# Editing a minibinder against a Streptomyces gamma-glutamylcyclotransferase family protein

The starting design was a 94-residue minibinder that rested its second and fourth helices against a gamma-glutamylcyclotransferase family protein from Streptomyces. Every structure described here, and every gain, loss or lack of change in binding, was computed rather than measured.

Target sequence: MIEHPVGEERPFFVYGTLRPGGYNHDRFLAGRIGTEADAVLHGAVLHDGPGYPYVVPAHGGRVVGTLLTPSSGDYSDLFGLLDRLELPVGYERVAMDVERVRDGARVSAWVFLASPDAPLGPVIESGDWFDRP

Starting binder sequence: IRAEYAGMSKEEQDAEYLRLAKEIREIGAKAHKAGRPPTPEERAEIKRKFRLGLILAALDPENKAIMVQNLERLAKAYGLYDELEPDLQEVANQ

The predicted pose of the binder on its target:
């Protein structure tokens, strides 16, 4: 069980530059992450953007990403850091179910979706930021 | 304007930064929805708000890297990165 400050704590589903291997992962998340698990978000599609991706809801779509769980005692700090990193750019934090690949479990996670005014590029058909043409 | 921002609480500075970022996005989104680049007047207004956001970033050493990264992402989203890169680098290197 995850200890949490307010309401139900959730891991974070990341799908772009904050994924392990993405250029912002170590820069901003080093020392803050307890676990990383491969995951898929159904009912959404991945769009290219200006060096970073956008995700929007879409029937039948899927997006490849990573579930990040904070280090013990760090949920509030990670929550605040991710809001500070994402909200000014126009992302919206939404609770969504994602599928953890290892065991197929359905996990309620925080996802940062593109706002309606985001300058979406083309759909990335693979659904995977690291597998784009 | 720096002295005015420095006199704000951290909460007030954060709210001002979010307001500026939202205003930049609103101008950029208008141009994007119209299928055109920002006009010279729109670019000037984005640049003015961007510089104010950079002042707030310079006043917050703990969060400067995040704040500069967000302004960089906004500049890239609306085709202004080449024009604003020197301003970004100046604050990042402080």

On binder helix 2, Tyr17, Leu18, Ala21 and Arg25 gathered around target Pro88, while Ala29 and His32 reached the target loop carrying Asp117 and Pro119. On binder helix 4, Ile66 lay against target Phe28, Leu81, Arg84 and Leu85, and the binder's Gln69, Asn70 and Arg73 supplied hydrogen bonds.

1. The first candidate had leucine in place of Ala29 and histidine in place of Lys33, both on helix 2. The alanine had rested on target Asp117, which the lysine only grazed. The predicted verdict was reduced binding, so the parent, the best design so far, was retained. Both new side chains pressed on Asp117, perhaps shielding its charge from water, though neither could be blamed alone.

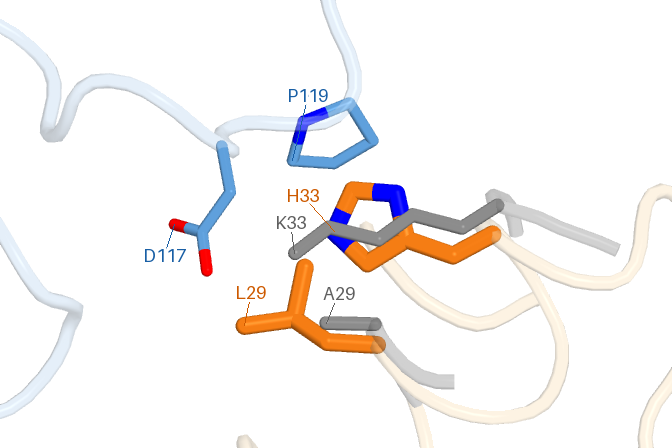
Leucine in place of Ala29 and histidine in place of Lys33 near target Asp117 and Pro119, with old side chains gray, new ones orange and target residues blue. The close-ups each come from a single predicted structure, whose polar contacts are dashed; some don't hold up in repeat predictions, and the text doesn't count them.

2. Methionine was tried in place of Lys76, a helix 4 residue that brushed target Pro50. Predicted binding stayed level, and the edit was dropped. The methionine and binder Ala77 both settled against Pro50, but this extra nonpolar contact apparently mattered little.

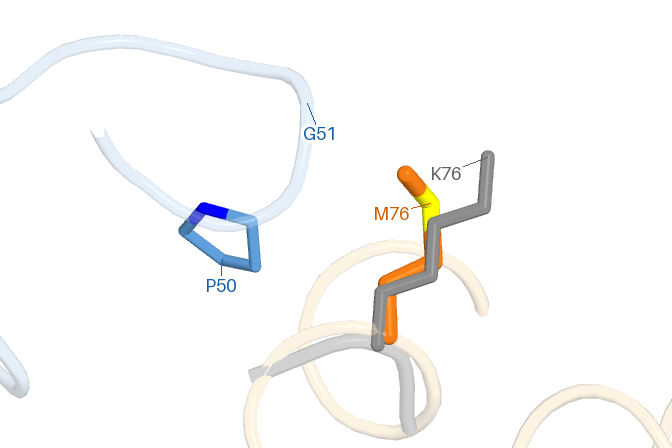
Methionine in place of Lys76, with target Pro50 and Gly51.

3. This candidate had lysine in place of Arg73, which lay against target Tyr52 and Val89, hydrogen-bonded to the Leu85 backbone and formed a salt bridge with Glu86. The predicted call was no effect on binding, and the parent stood. Lysine kept the packing and the bond from its own backbone to Tyr52. It lost the Leu85 and Glu86 links, which therefore seemed dispensable.

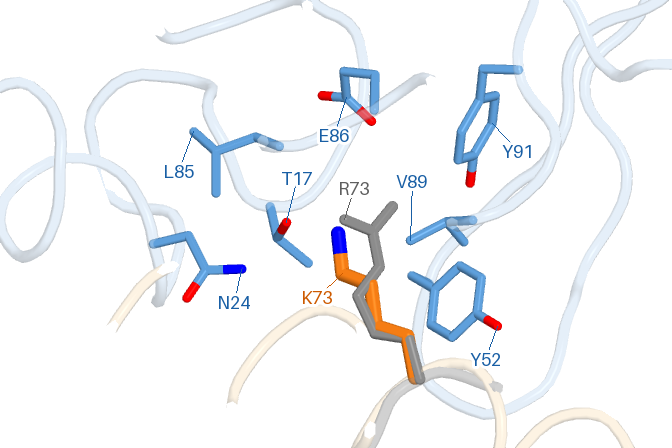
Lysine in place of Arg73, with target Tyr52, Leu85, Glu86 and Val89.

4. Glutamate went in place of Lys33, at the fringe of target Asp117. This counted as a neutral edit for predicted binding and was not kept. Glutamate made no stable target contact, which may explain why reversing the charge was tolerated, and binder Arg25 came to rest on Asp117.

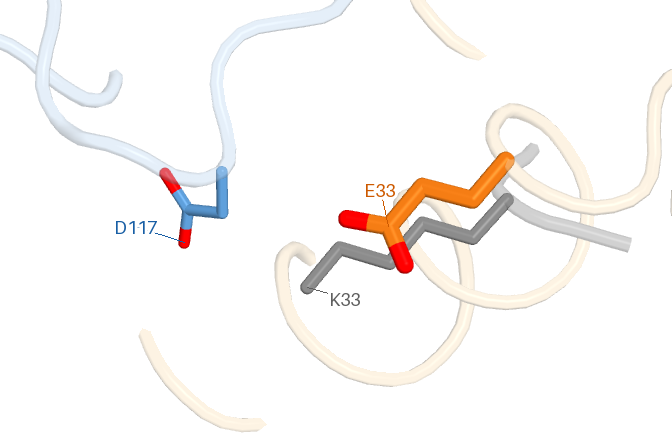
Glutamate in place of Lys33, with target Asp117.

5. Isoleucine in place of His32 was paired with leucine in place of Arg73. The histidine had touched target Pro119, and the arginine target Tyr52, Leu85, Glu86 and Val89. The modeled complex suggested no change in binding, so the parent remained. Isoleucine lost touch with the target, while leucine gave up the polar links but still lay against Tyr52 and Val89. That packing may have been enough at position 73.

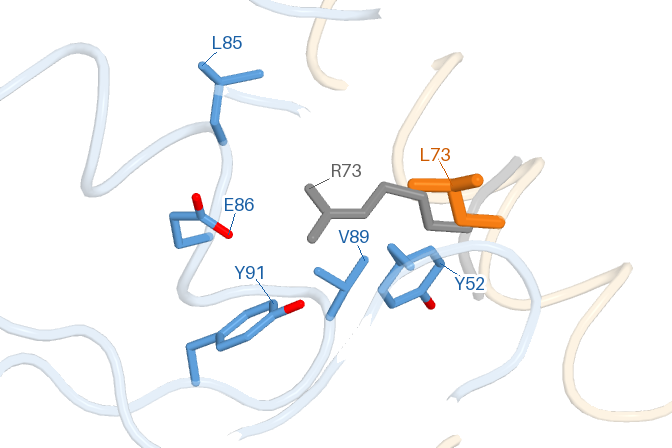
Leucine in place of Arg73, with target Tyr52, Leu85, Glu86 and Val89.

6. Helix 4 received arginine in place of Asn63, which leaned on target Arg84, and serine in place of Tyr78, which skimmed target Asp117 and Pro119. After these edits, the binder was expected to bind as before, and neither was kept. Serine made no lasting contact, and arginine put a positive charge beside Arg84. Two long, flexible side chains may have softened the repulsion.

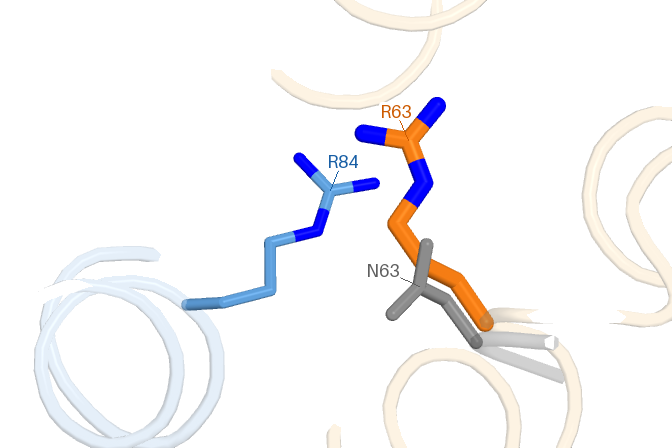
Arginine in place of Asn63, with target Arg84.

7. Tryptophan was put in place of Asn70, which hydrogen-bonded to the backbone of target Arg84 and Leu85 and nestled against Leu85, Pro88 and Val89. The computed verdict was greatly reduced binding, and the parent stood. Tryptophan retained only the Pro88 contact. Its large ring probably could not fit where the small amide had met the target backbone.

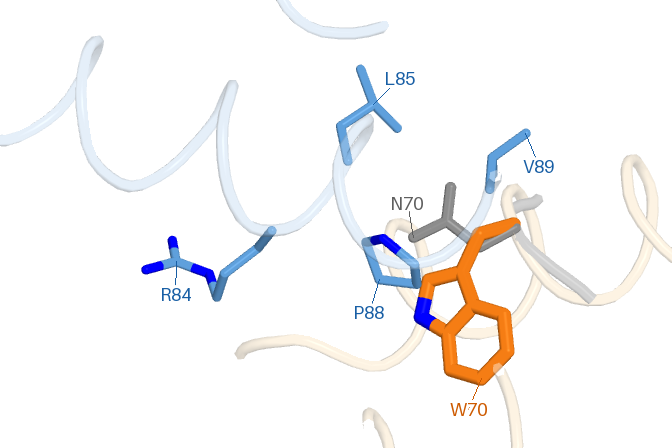
Tryptophan in place of Asn70, with target Arg84, Leu85, Pro88 and Val89.

8. This candidate carried arginine in place of Tyr78, which had only glancing contact with target Asp117 and Pro119. Modeled binding held level, and the edit was set aside. Arginine hydrogen-bonded to the Asp117 backbone, but at the rim of an interface such a bond may merely replace one to water.

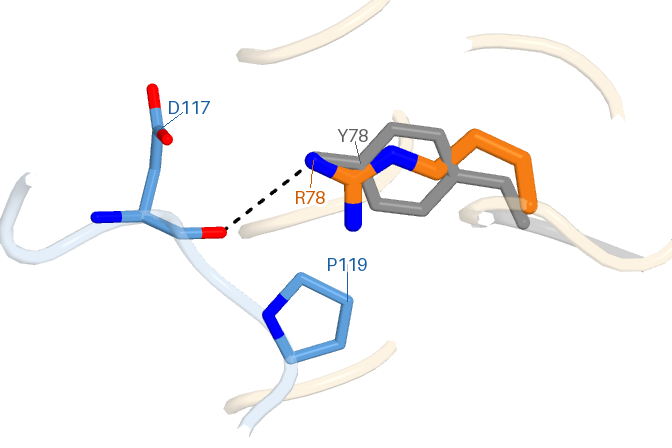
Arginine in place of Tyr78, with target Asp117 and Pro119.

9. Lysine was examined in place of Arg2, a helix 1 residue with no regular target contact. The prediction was that it did nothing to binding, so the parent remained. Lysine likewise stayed clear of the target and preserved the charge.

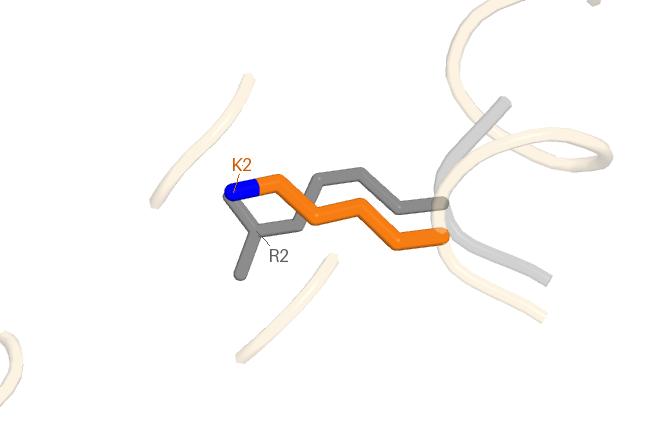
Lysine in place of Arg2, with no target residue near enough to show.

10. Serine went in place of Ile1, in a loop at the binder's amino terminus, away from the target. This was a predicted upgrade to binding, and the candidate became the parent. Serine did not engage the target either, so the contacts did not explain the gain.

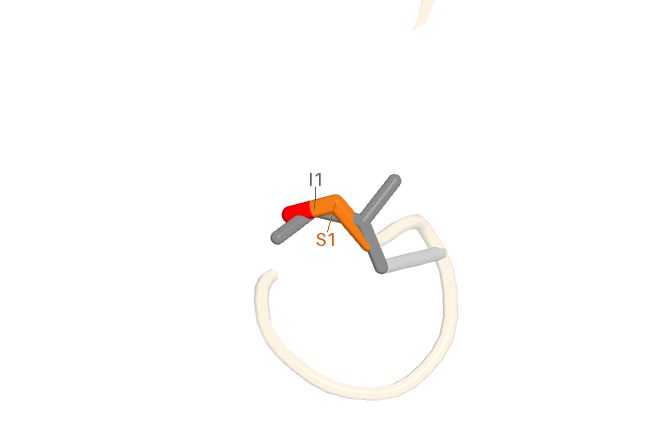
Serine in place of Ile1, with no target residue near enough to show.

11. Tyrosine was tried in place of His32, which sat against target Pro119. The modeled complex indicated the same binding as the parent, and histidine stayed. Tyrosine kept that contact and added a hydrogen bond to the backbone of target Leu120, possibly too exposed to pay off.

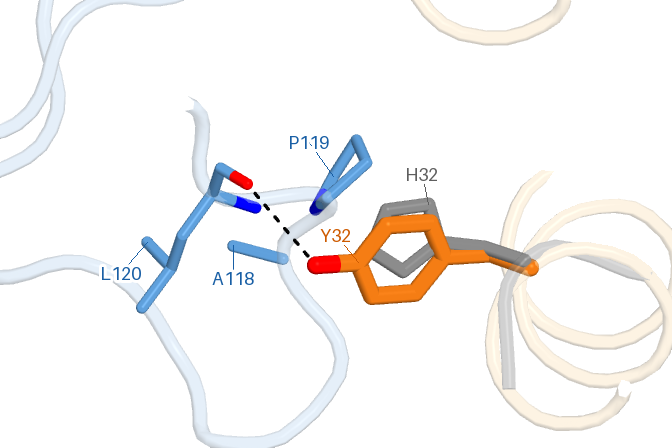
Tyrosine in place of His32, with target Ala118, Pro119 and Leu120.

12. This candidate had aspartate in place of Gln69, which hydrogen-bonded to target Arg27 and lay against Phe28. After the edit, the binder was predicted to bind more tightly and became the parent. Aspartate kept the Phe28 contact, formed a salt bridge with Arg27 and hydrogen-bonded to target Asn24. A short, negative side chain probably suited these donors, although neighboring contacts also shifted, with binder Arg73 trading its bond to target Tyr52 for one to Tyr91.

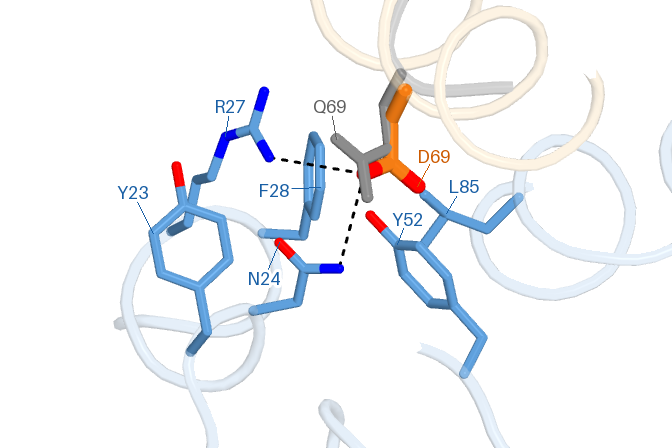
Aspartate in place of Gln69, with target Asn24, Arg27 and Phe28.

13. Tyrosine went in place of Ala77, a helix 4 residue just within reach of target Tyr54 and Pro119. The verdict was much weaker predicted binding, and the edit was discarded. Tyrosine met target Pro50 and Pro119 and bonded to the latter's backbone, but binder Asn70 lost a hydrogen bond to target Leu85, and binder Arg73 lost its bond to target Tyr91. The bulky ring may have disturbed the seating of helix 4.

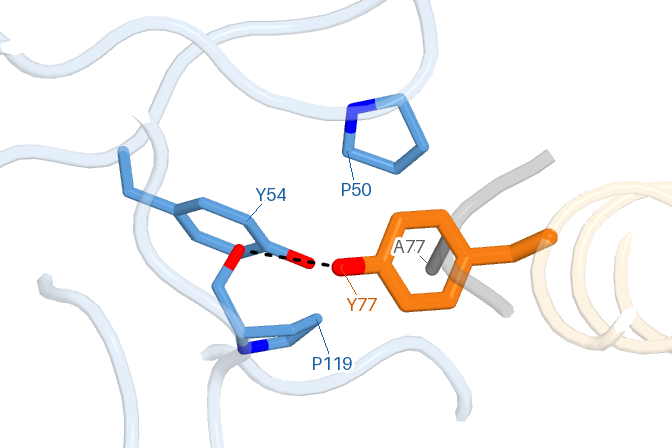
Tyrosine in place of Ala77, with target Pro50, Tyr54 and Pro119.

14. Aspartate in place of Asn63 came with asparagine in place of Tyr78. In the parent, Asn63 touched and hydrogen-bonded to target Arg84, and the tyrosine rested on target Pro119. Predicted binding rose, and both edits were carried forward. Aspartate formed a salt bridge with Arg84, while the new asparagine had no persistent contact. Charge pairing was a plausible cause, but neither edit was tested alone, and the opposite charge had been tolerated in candidate 6.

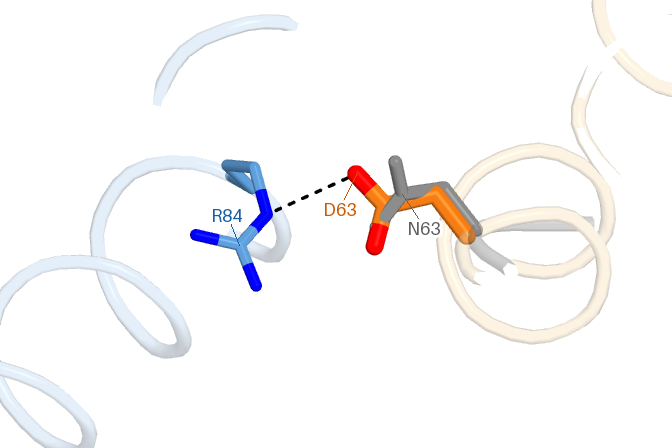
Aspartate in place of Asn63, with target Arg84.

15. Serine in place of Asn70 was combined with glutamine in place of Arg73. Between them, the old residues had bonded to target Tyr52, Arg84, Leu85 and Glu86 and covered Pro88 and Val89. The predicted call was a large loss of binding, so the parent stood. Those polar links all vanished, leaving serine against Pro88 and glutamine against Tyr52. Since position 73 had tolerated other edits, serine's shorter reach was the likelier cause, though it was not isolated.

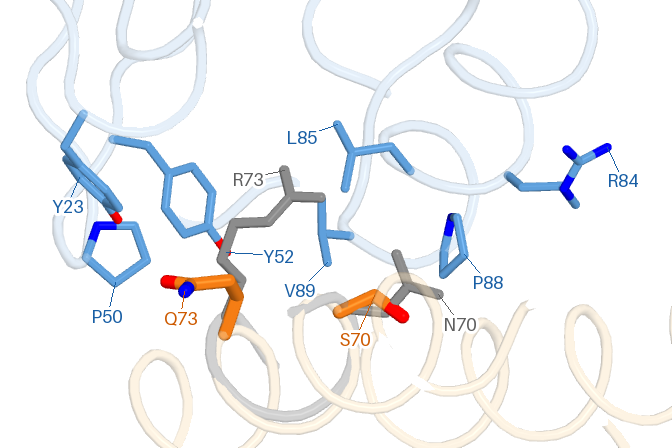
Serine in place of Asn70 and glutamine in place of Arg73, with target Tyr52, Arg84, Leu85, Pro88 and Val89.

16. Tyrosine in place of His32 was tried on the newer parent, where histidine still met target Pro119. It amounted to a neutral edit for computed binding and was not adopted. The Pro119 contact and the bond to the target Leu120 backbone appeared as before, again suggesting that this bond added little.

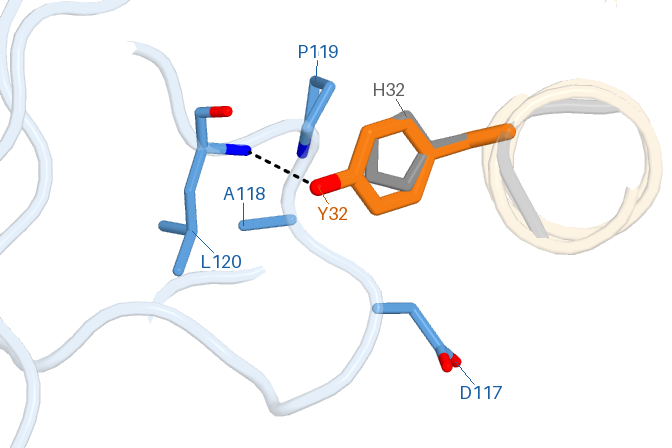
Tyrosine in place of His32, with target Asp117, Ala118, Pro119 and Leu120.

17. This candidate had glycine in place of Ala29, which rested on target Asp117, and arginine in place of Lys76, which grazed target Pro50 and Tyr52. The modeled complex suggested unchanged binding, and the parent remained. Glycine scarcely reached Asp117, while arginine lay against Pro50. Either both contacts mattered little or their effects cancelled.

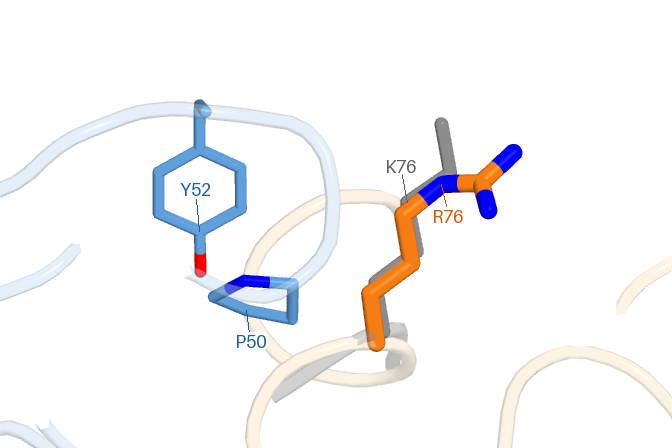
Arginine in place of Lys76, with target Pro50 and Tyr52.

18. Tyrosine went in place of Asn70, which still bonded to the backbone of target Arg84 and Leu85 and touched Pro88 and Val89. After this edit, the binder was expected to bind far more loosely, and asparagine stayed. No reliable arrangement of the complex emerged, so new contacts could not be assigned. As with tryptophan, a ring probably could not stand in for the compact amide.

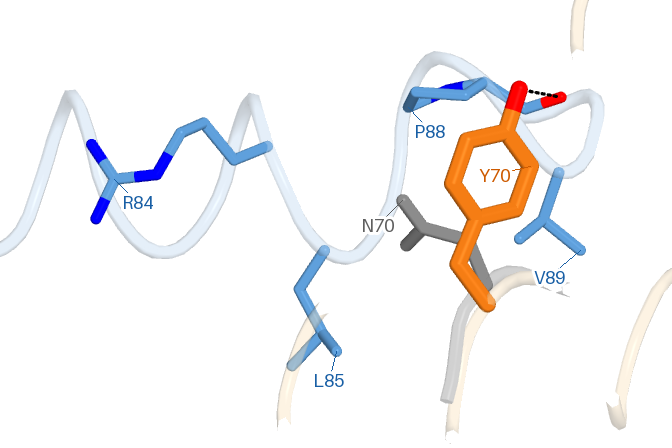
Tyrosine in place of Asn70, with target Arg84, Leu85, Pro88 and Val89.

19. Glutamine was put in place of Leu18, which lay against target Pro88. The predicted verdict was unchanged binding, and the edit was not kept. Glutamine only brushed the proline, but its helix 2 neighbors probably provided enough cover.

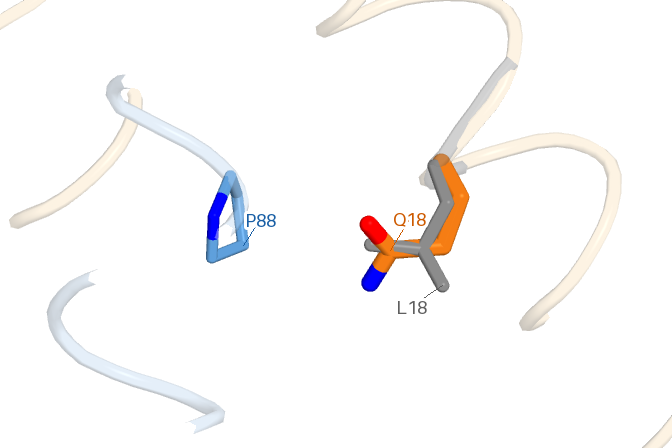
Glutamine in place of Leu18, with target Pro88.

The best design was candidate 14, with serine in place of Ile1, aspartate in place of both Asn63 and Gln69, and asparagine in place of Tyr78. Its predicted binding was far better than that of the starting design, and its interface was modeled with confidence.

Final binder sequence: SRAEYAGMSKEEQDAEYLRLAKEIREIGAKAHKAGRPPTPEERAEIKRKFRLGLILAALDPEDKAIMVDNLERLAKANGLYDELEPDLQEVANQ

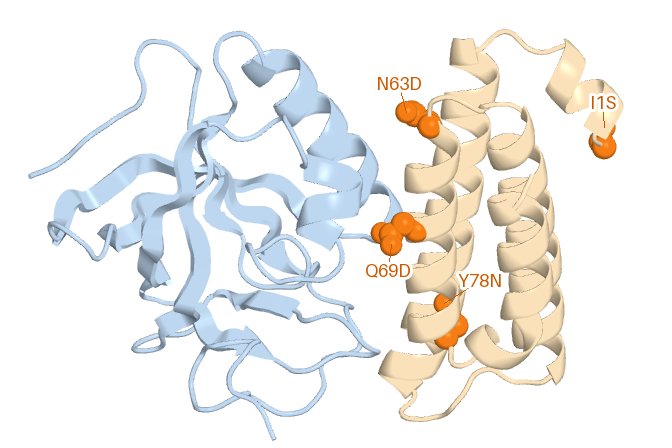
The final complex, with the target pale blue, the binder pale orange and side chains that differ from the start as orange spheres.

The predictions favored a binder with helix 4 seated closely on the target. At binder position 70 they favored asparagine, bonded to the backbone of target Arg84 and Leu85, and every candidate that replaced it fared far worse. They also favored aspartate at 69, facing target Asn24 and Arg27, and aspartate at 63, facing target Arg84, the latter tested only alongside asparagine at 78. Serine at position 1 helped for no evident reason.

Binder position 73 accepted arginine, lysine or leucine, each lying against target Tyr52 and Val89. Binder Ile66 covered target Phe28 and Leu85, and binder Tyr17, Ala21 and Arg25 surrounded target Pro88, though none of these was varied. Extra contacts from binder positions 32, 76 and 78 brought no predicted gain. The edits to avoid were replacing the amide at 70, putting a large ring at 77, and introducing leucine at 29 together with histidine at 33.